# Reshaping a minibinder against a bacterial methyltransferase

The target, a bacterial SAM-dependent methyltransferase: MMATQFSLGGLLRRAGLSSEPEGSRHAPADARIARALAEFRNHGHRAVRMLDLDCADGSRLLGAAETARALGFVAIEGRGVSLWTAGIRHARRQAEIDAHPSTSLAFEIAEPIAALASEHDGAADLIFLSEPMPYPCSPLGAALARLGGRVLANG

The starting binder, 77 residues long: MKAEEIKEKLMEKKDLMSEEYVKELEEIFEKVEKKGFGSLDTNEYRFLIRAVDRYLKDPELKNKIIDEIIKQKKENA

This is the structural model for those sequences.
Amino acid sequence: MMATQFSLGGLLRRAGLSSEPEGSRHAPADARIARALAEFRNHGHRAVRMLDLDCADGSRLLGAAETARALGFVAIEGRGVSLWTAGIRHARRQAEIDAHPSTSLAFEIAEPIAALASEHDGAADLIFLSEPMPYPCSPLGAALARLGGRVLANG
Amino acid sequence: MKAEEIKEKLMEKKDLMSEEYVKELEEIFEKVEKKGFGSLDTNEYRFLIRAVDRYLKDPELKNKIIDEIIKQKKENA
Repeated sequence: MMATQFSLGGLLRRAGLSSEPEGSRHAPADARIARALAEFRNHGHRAVRMLDLDCADGSRLLGAAETARALGFVAIEGRGVSLWTAGIRHARRQAEIDAHPSTSLAFEIAEPIAALASEHDGAADLIFLSEPMPYPCSPLGAALARLGGRVLANG
Repeated sequence: MKAEEIKEKLMEKKDLMSEEYVKELEEIFEKVEKKGFGSLDTNEYRFLIRAVDRYLKDPELKNKIIDEIIKQKKENA
């Protein structure tokens, strides 16, 4: 299964992401994030803001930023929140090690709803969840609907 | 292109922005006018680039402005 070097599949392989395996029960989160970022690039966007509502040790958001850089974004913002203090400390260290002029990542100890409530103007383009999409009437669902970003939910 | 020209183009779109968004852009351009693009911290710089990317619809103008901000940030950093 070879795509031309101008295809989305080719772009994902250039960004260092594997193709989804035939037998996978779930698409890897990195592949879905890369597809979303590539779609933004295909629509002419060169800047992106990402919000990770359960960032743990930061690996997902850090990887997403690396993918965005590989896809040609020139201004990359990210905010990761978690209640896991050791994870946040690790994420902050990794962000300093991986420092890049195009990229601004912040990692905070916070609950998801508090993080969403404190999002200022310029609501995130991509919002990552480690859980299924919440009901729209739930507190989390309502907070997400207010911001209007593209939500990548997982089970 | 000069910072004032960039500000004028972006502020033509202020009807699509909240008052708080406009005020933050004004503060950023105030800093740029006094100290150059290199004076912007990471959050201010990314905010400005994303504002241009989001609100300017003409691809040629948008990319010219983004490229100019990046160039001046590097030269003045």

The site combines target strands (A47 to R49, A75 to E77, T103 and S104) with nearby loops, which include G44 to R46, V74, P101, S102 and residues from H120 to D125. The binder meets it mainly through helices 3 and 4. All structures and outcomes here are computed rather than measured, with each effect judged by comparing the scores of predicted interfaces.

Every replacement is made in the binder, and each mutant is built on and compared with the best design so far. Both chains have an R46 at the outset, so watch which one is meant.

## Mutant 1

Q: What do Y45->E, I49->M and D67->N do to the starting design?

A: They bring a large predicted loss. In the starting helix 3, I49 rests against target A75 and Y45 has no steady partner, while D67 in helix 4 forms a salt bridge with target R46. Asparagine lacks the charge for that bridge, but the mutant cannot be placed reliably, so the cause stays open.

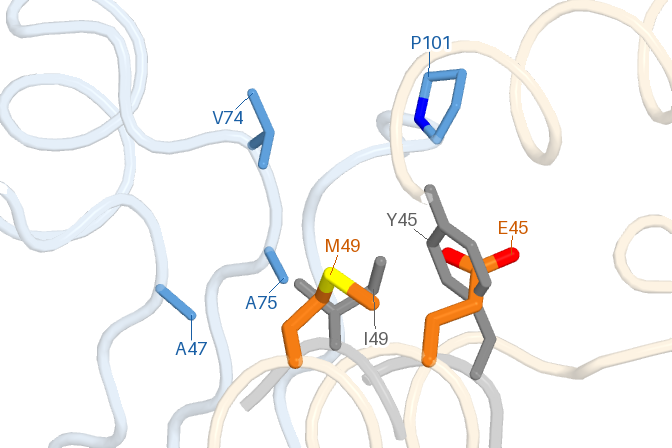
I49->M and Y45->E overlaid on the earlier pose near target A47, V74, A75 and P101, with old side chains gray, new ones orange and target residues blue. Dashes in these pictures mark polar contacts in a single prediction; some don't hold up in repeat predictions, and the text doesn't count them.

## Mutant 2

Q: How does the binder fare with T42->N, I49->W and D67->E?

A: It is far inferior by the score, and its position on the target is uncertain. T42 in helix 3 has no lasting contact to lose, and glutamate keeps the charge at 67. That makes the bulky tryptophan beside target A75 a plausible, though unisolated, cause.

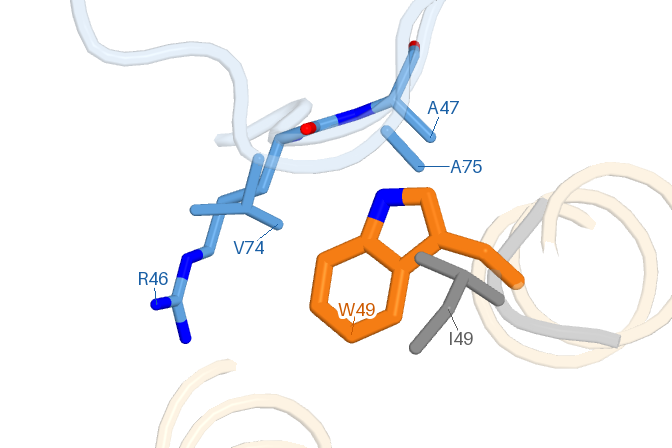
I49->W overlaid on the earlier pose beside target R46, A47, V74 and A75.

## Mutant 3

Q: What follows from T42->I, R46->Y and N63->K?

A: A large predicted loss follows, with no dependable binding mode. Binder R46, in helix 3, originally lies against target A75 and S102 to S104 and hydrogen-bonds to the backbone of P101 and S102. N63, in helix 4, hydrogen-bonds to target R46. A rigid ring may fit poorly at 46, or K63 may repel the target's arginine.

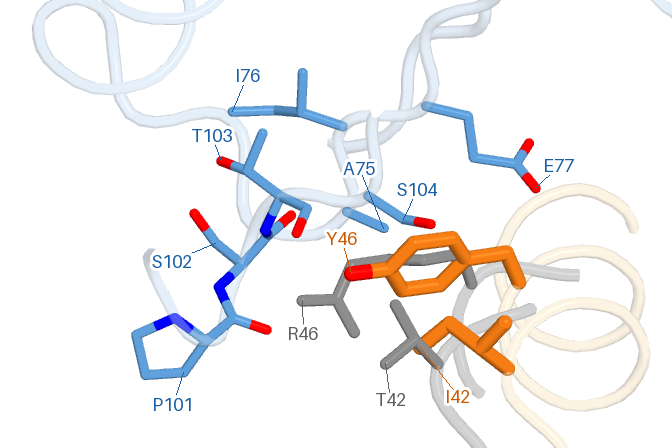
R46->Y and T42->I near target A75 to E77 and P101 to S104.

## Mutant 4

Q: What is the effect of R46->Q alone?

A: It gives a large predicted gain and becomes the best design so far. Glutamine keeps the contacts with target A75 and S102 and both backbone hydrogen bonds. It gives up T103 and S104, but reaches E77 and adds a bond to the I76 backbone. Binder Y21, in helix 2, now touches target H120. A shorter, uncharged side chain seems to settle more easily among these strands.

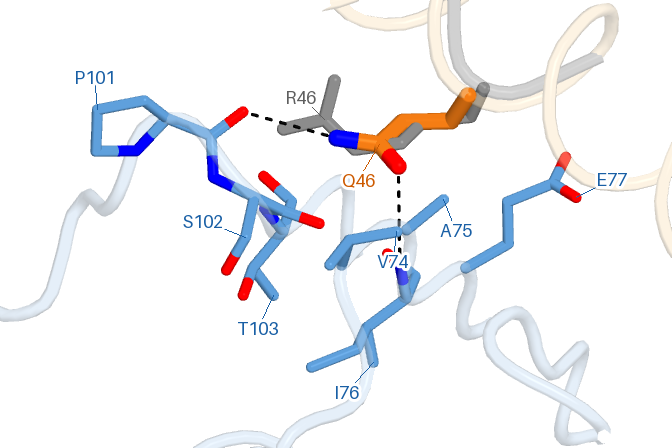
R46->Q among target V74 to E77 and P101 to T103.

## Mutant 5

Q: Where do E20->D, E24->D and R54->L leave the design?

A: They leave it far inferior by the score, without a trustworthy pose. In helix 2, E20 grazes target H120 and E24 hydrogen-bonds to it, and shorter aspartates may fall short. In helix 3, R54 bonds to the backbone of target G122, which a leucine side chain cannot do.

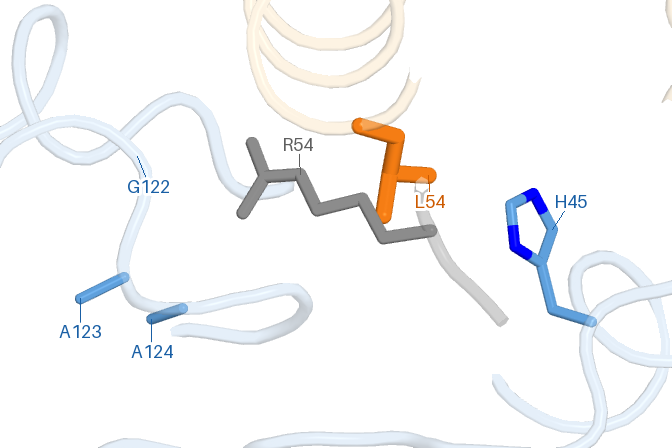
R54->L near target H45, G122, A123 and A124.

## Mutant 6

Q: What comes of combining Q46->K, I49->L and D53->N?

A: The predicted loss is large, and the model cannot settle on a placement. Lysine returns a positive charge to 46, and leucine shifts the branch point beside target A75. Asparagine neutralizes D53, the helix 3 residue that hydrogen-bonds to target H45 and the R46 backbone. Any of these could be responsible.

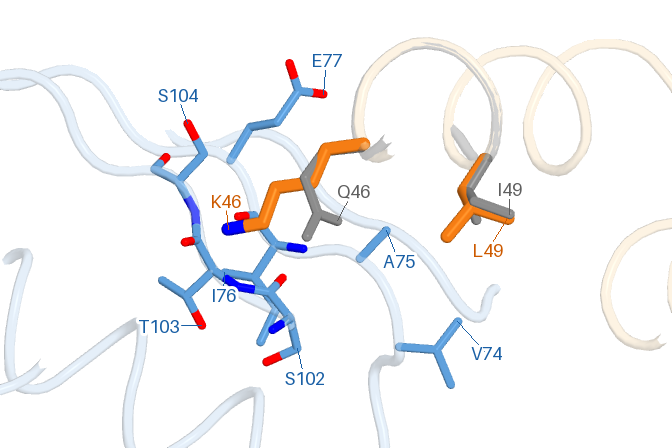
Q46->K and I49->L overlaid on the earlier pose near target V74 to E77 and S102 to S104.

## Mutant 7

Q: How do Y21->N, D53->W and R54->M compare with the best design so far?

A: The mutant is far inferior by the score and has no convincing pose. It gives up the ring that touches target H120, the carboxylate that bonds to target H45 and the arginine that bonds to target G122. Tryptophan may also be too large for the space beside the H45 loop.

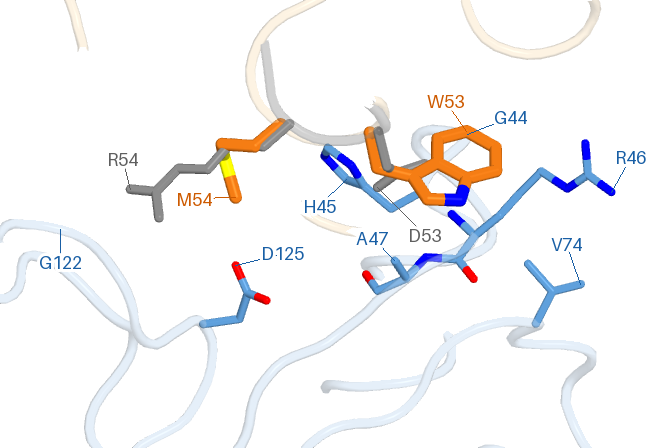
D53->W and R54->M overlaid on the earlier pose near target G44 to A47, G122 and D125.

## Mutant 8

Q: What happens with N43->E, E44->A and Q46->I?

A: This helix 3 trio yields a predicted gain, and all three replacements carry forward. I46 cannot make glutamine's hydrogen bonds, yet it keeps target A75, E77 and S102 and adds T103 and S104. Position 43 trades a hydrogen bond to target S104 for a faint touch, and 44 has no steady contact either way. Broader packing at 46 may outweigh the lost bonds, though its share is not isolated.

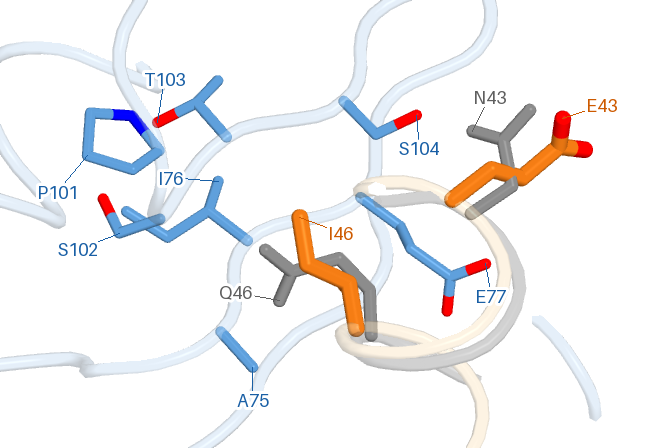
Q46->I and N43->E beside target A75 to E77 and P101 to S104.

## Mutant 9

Q: What do Y45->W, K62->L and N63->Q produce?

A: They produce a large predicted loss. W45 leans on target S102, where tyrosine only brushed P101. In helix 4, L62 touches target R46 but drops lysine's bond to the G44 backbone, while Q63 still bonds to target R46. Binder I66 and D67 lose their hold on that arginine, and I70 leaves target V74. The loosening of helix 4 probably outweighs the new contacts.

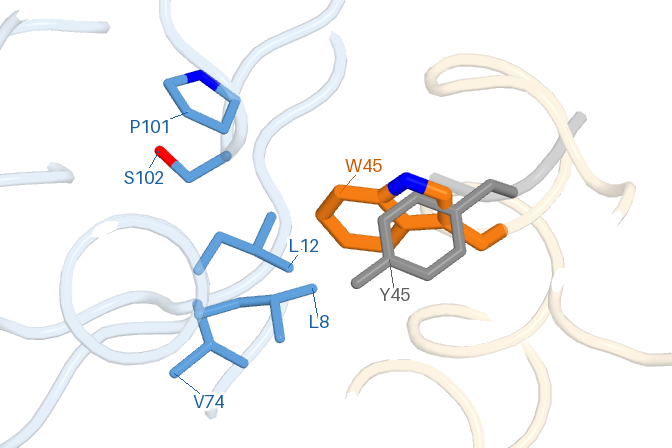
Y45->W near target L8, L12, V74, P101 and S102, with the old binder overlaid on the new pose.

## Mutant 10

Q: What does I49->W do by itself?

A: By the score it is far inferior, and no reliable pose remains. Isoleucine sits directly against target A75, so the likely explanation is a close fit that cannot take an indole ring. This replacement could be enough to account for mutant 2.

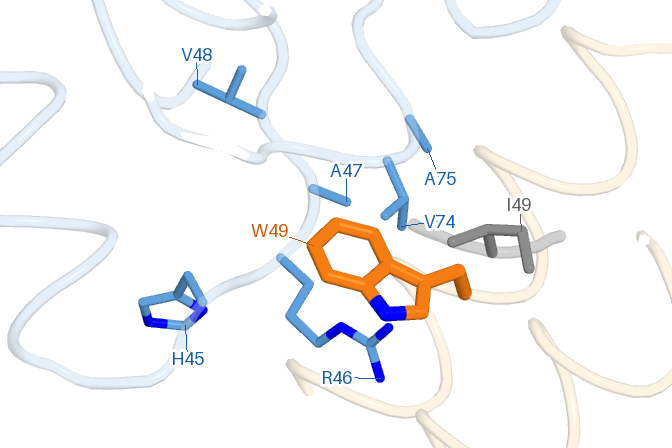
I49->W overlaid on the earlier pose near target H45 to V48, V74 and A75.

## Mutant 11

Q: What is the result of D53->T, R54->Q and I70->A?

A: The result is a large predicted loss, and the binder shifts. T53 keeps only a glancing contact with target A47, Q54 lets go of target G122, and A70 still meets target V74. Binder T42 and Y45 find backbone bonds to target P101 and V74, but I46 loses target S102 and T103, and R50 loses target A47. Removing the bonds at 53 and 54 may let helix 3 slide.

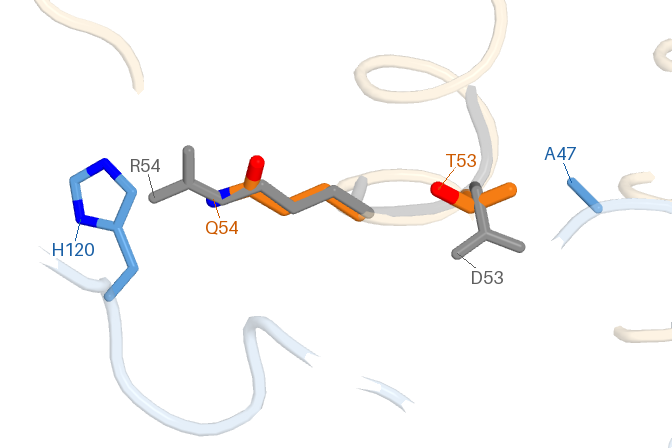
D53->T and R54->Q with target A47 and H120, the old binder overlaid on the new pose.

## Mutant 12

Q: How do E20->W, R50->P and R54->K turn out?

A: The mutant is inferior by the score. W20 makes fuller contact with target H120. P50 touches target A47 and A75, but gives up arginine's contact with R49, backbone bond to A123 and salt bridge with D125. K54 only skims target G122, and D53 loses its bond to target H45. Binder Y45 gains a hold on target V74, apparently too little to compensate. Proline may also distort helix 3.

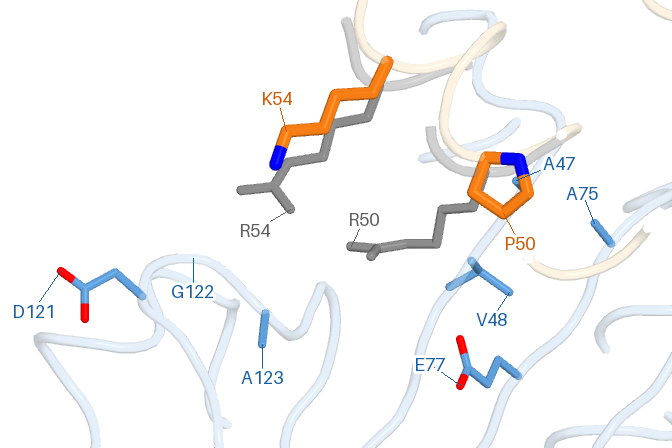
R50->P and R54->K near target A47, V48, A75, E77 and D121 to A123.

## Mutant 13

Q: What does E20->I change on its own?

A: The score is essentially level, so the best design so far keeps E20. Isoleucine lies against target H120, which glutamate hardly reaches. Extra nonpolar contact at this spot appears to add little.

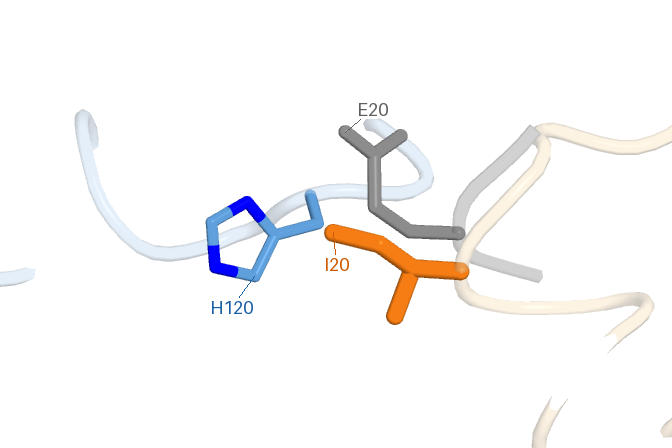
E20->I beside target H120.

## Mutant 14

Q: What do E20->D, I49->Y and I66->V amount to?

A: They amount to a large predicted loss, with the placement left in doubt. Position 20 has only a marginal contact with target H120, and valine shortens the side chain that lies along target R46. Tyrosine beside target A75 is the strongest suspect, given how tryptophan fares there alone.

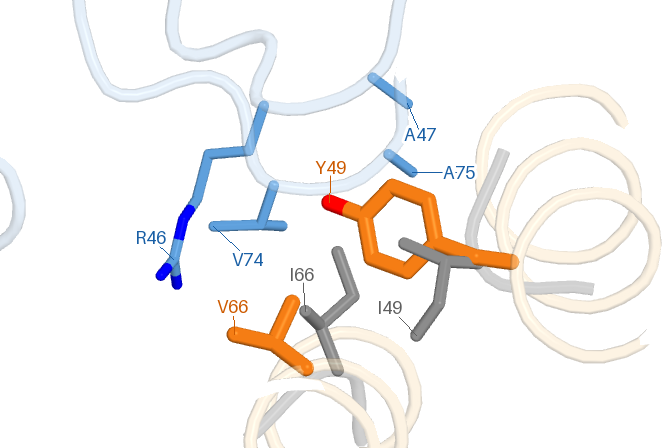
I49->Y and I66->V near target R46, A47, V74 and A75.

## Mutant 15

Q: How does the design respond to D15->G, T42->I and R50->W?

A: It is superior by the score and becomes the best design so far. W50 spreads over target A47, V48 and R49. It loses the A123 backbone bond and swaps the D125 salt bridge for a hydrogen bond, while binder R54 now pairs with that aspartate.

I42 rests on target P101, which threonine only grazed, and binder Y21 gains a hydrogen bond to target R49. Position 15, in helix 1, has no steady contact before or after. Wider nonpolar coverage plausibly helps, but no single replacement can take the credit.

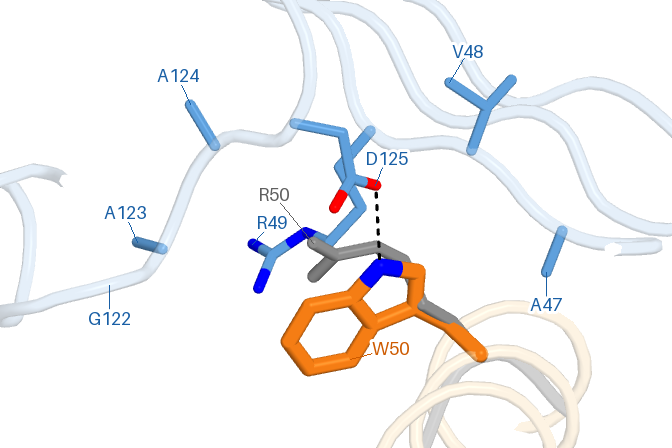
R50->W beside target A47 to R49 and G122 to D125.

## Mutant 16

Q: What is the outcome of D53->Q alone?

A: A large predicted loss results, and the pose becomes unreliable. Aspartate nestles against target H45, R46 and A47, bonding to the histidine and the R46 backbone. Glutamine can also hydrogen-bond, but it is longer and neutral, which suggests that reach, charge or both matter here.

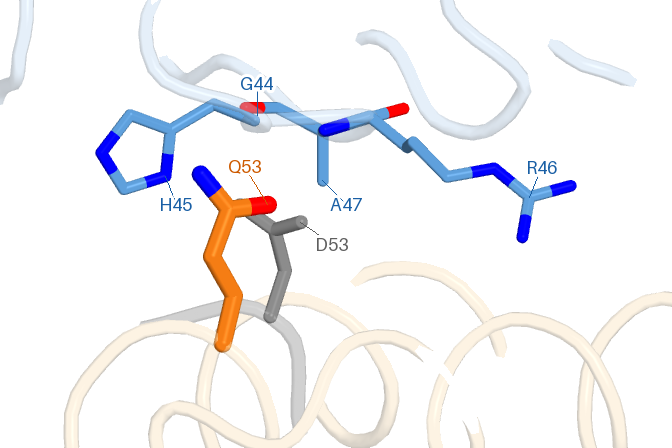
D53->Q overlaid on the earlier pose beside target G44 to A47.

## Mutant 17

Q: What happens when I46->K, D53->N and R54->H come together?

A: This mutant is far inferior by the score and cannot be positioned with confidence. Lysine puts a charge where isoleucine covers the target strands, asparagine removes the charge beside target H45, and histidine is unlikely to keep the salt bridge with target D125. Their effects cannot be separated.

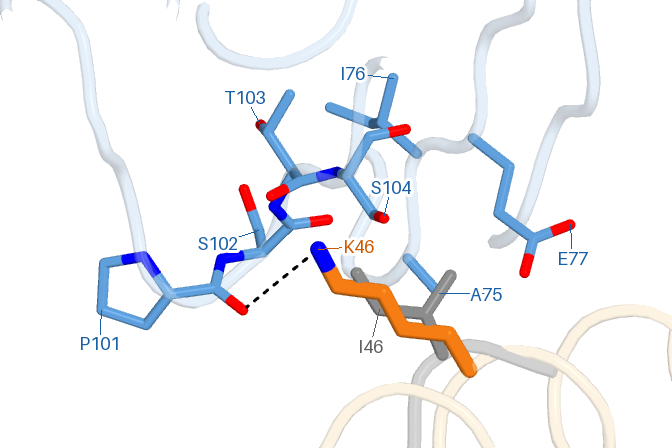
I46->K near target A75 to E77 and P101 to S104.

## Mutant 18

Q: How does the combination of E20->R, I46->K and D53->S perform?

A: It shows a large predicted loss. R20 hydrogen-bonds to target H120, K46 to target S104, and S53 to target H45 and the backbone of R46 and A47. However, position 46 loses target E77 and T103, and binder E43, though bonded to S104, sits near the like-charged E77. Binder Y21, I42 and K62 also lose their links to target R49, P101 and G44. New hydrogen bonds do not seem to repay the poorer overall fit.

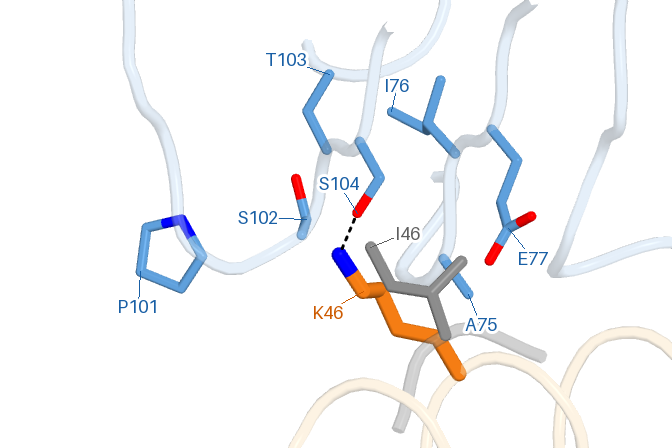
I46->K with target A75 to E77 and P101 to S104.

## Mutant 19

Q: What does D53->Y do as a single replacement?

A: The score rates it far inferior, and no credible pose emerges. A neutral ring probably crowds target H45 to A47 and cannot reproduce aspartate's short-range bonds.

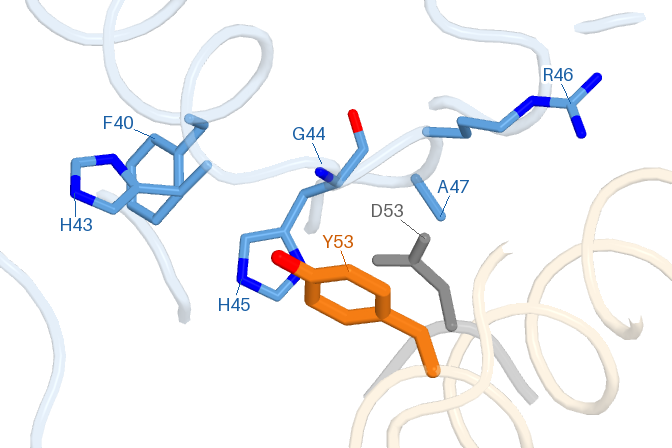
D53->Y overlaid on the earlier pose near target F40 and H43 to A47.

## The final design

The best overall is mutant 15: MKAEEIKEKLMEKKGLMSEEYVKELEEIFEKVEKKGFGSLDIEAYIFLIWAVDRYLKDPELKNKIIDEIIKQKKENA

It differs from the start by D15->G, T42->I, N43->E, E44->A, R46->I and R50->W. Together these give a large predicted gain and a confidently modelled interface.

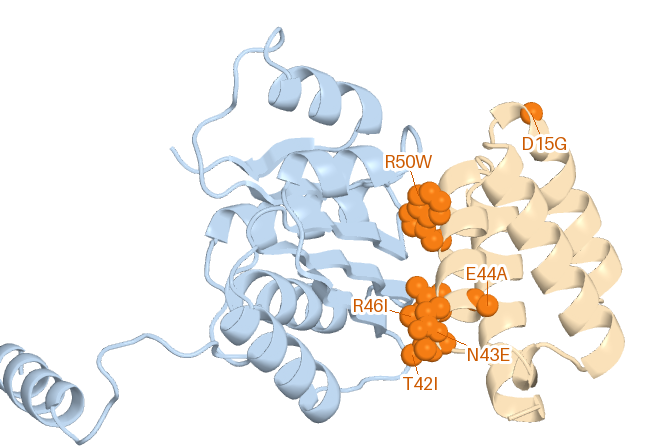
The whole final complex, with the target pale blue, the binder pale orange and side chains that differ from the start as orange spheres.

## What this target wants

The predictions favor an interface carried by binder helix 3. Position 46 suits a medium-sized, uncharged side chain against target A75, E77 and S102 to S104. Glutamine clearly improves on arginine, and isoleucine appears in the best design. That design also has tryptophan at 50 across target A47 to R49 and isoleucine at 42 on target P101, although these arrive together.

Binder I49, against target A75, and D53, at the target H45 loop, are best kept. Every mutant that alters either shows a large predicted loss, including single replacements at both positions.

Around this core, the models favor keeping binder R54 near target D125, Y21 near target R49 and H120, and the helix 4 contacts: K62 with target G44, N63, I66 and D67 with target R46, and I70 with target V74. Evidence for these comes only from combined replacements. Binder position 20 tolerates isoleucine without benefit.

Avoid aromatic bulk at 49 and longer or larger side chains at 53. Lysine at 46 and proline at 50 also look unpromising, though neither is tested alone.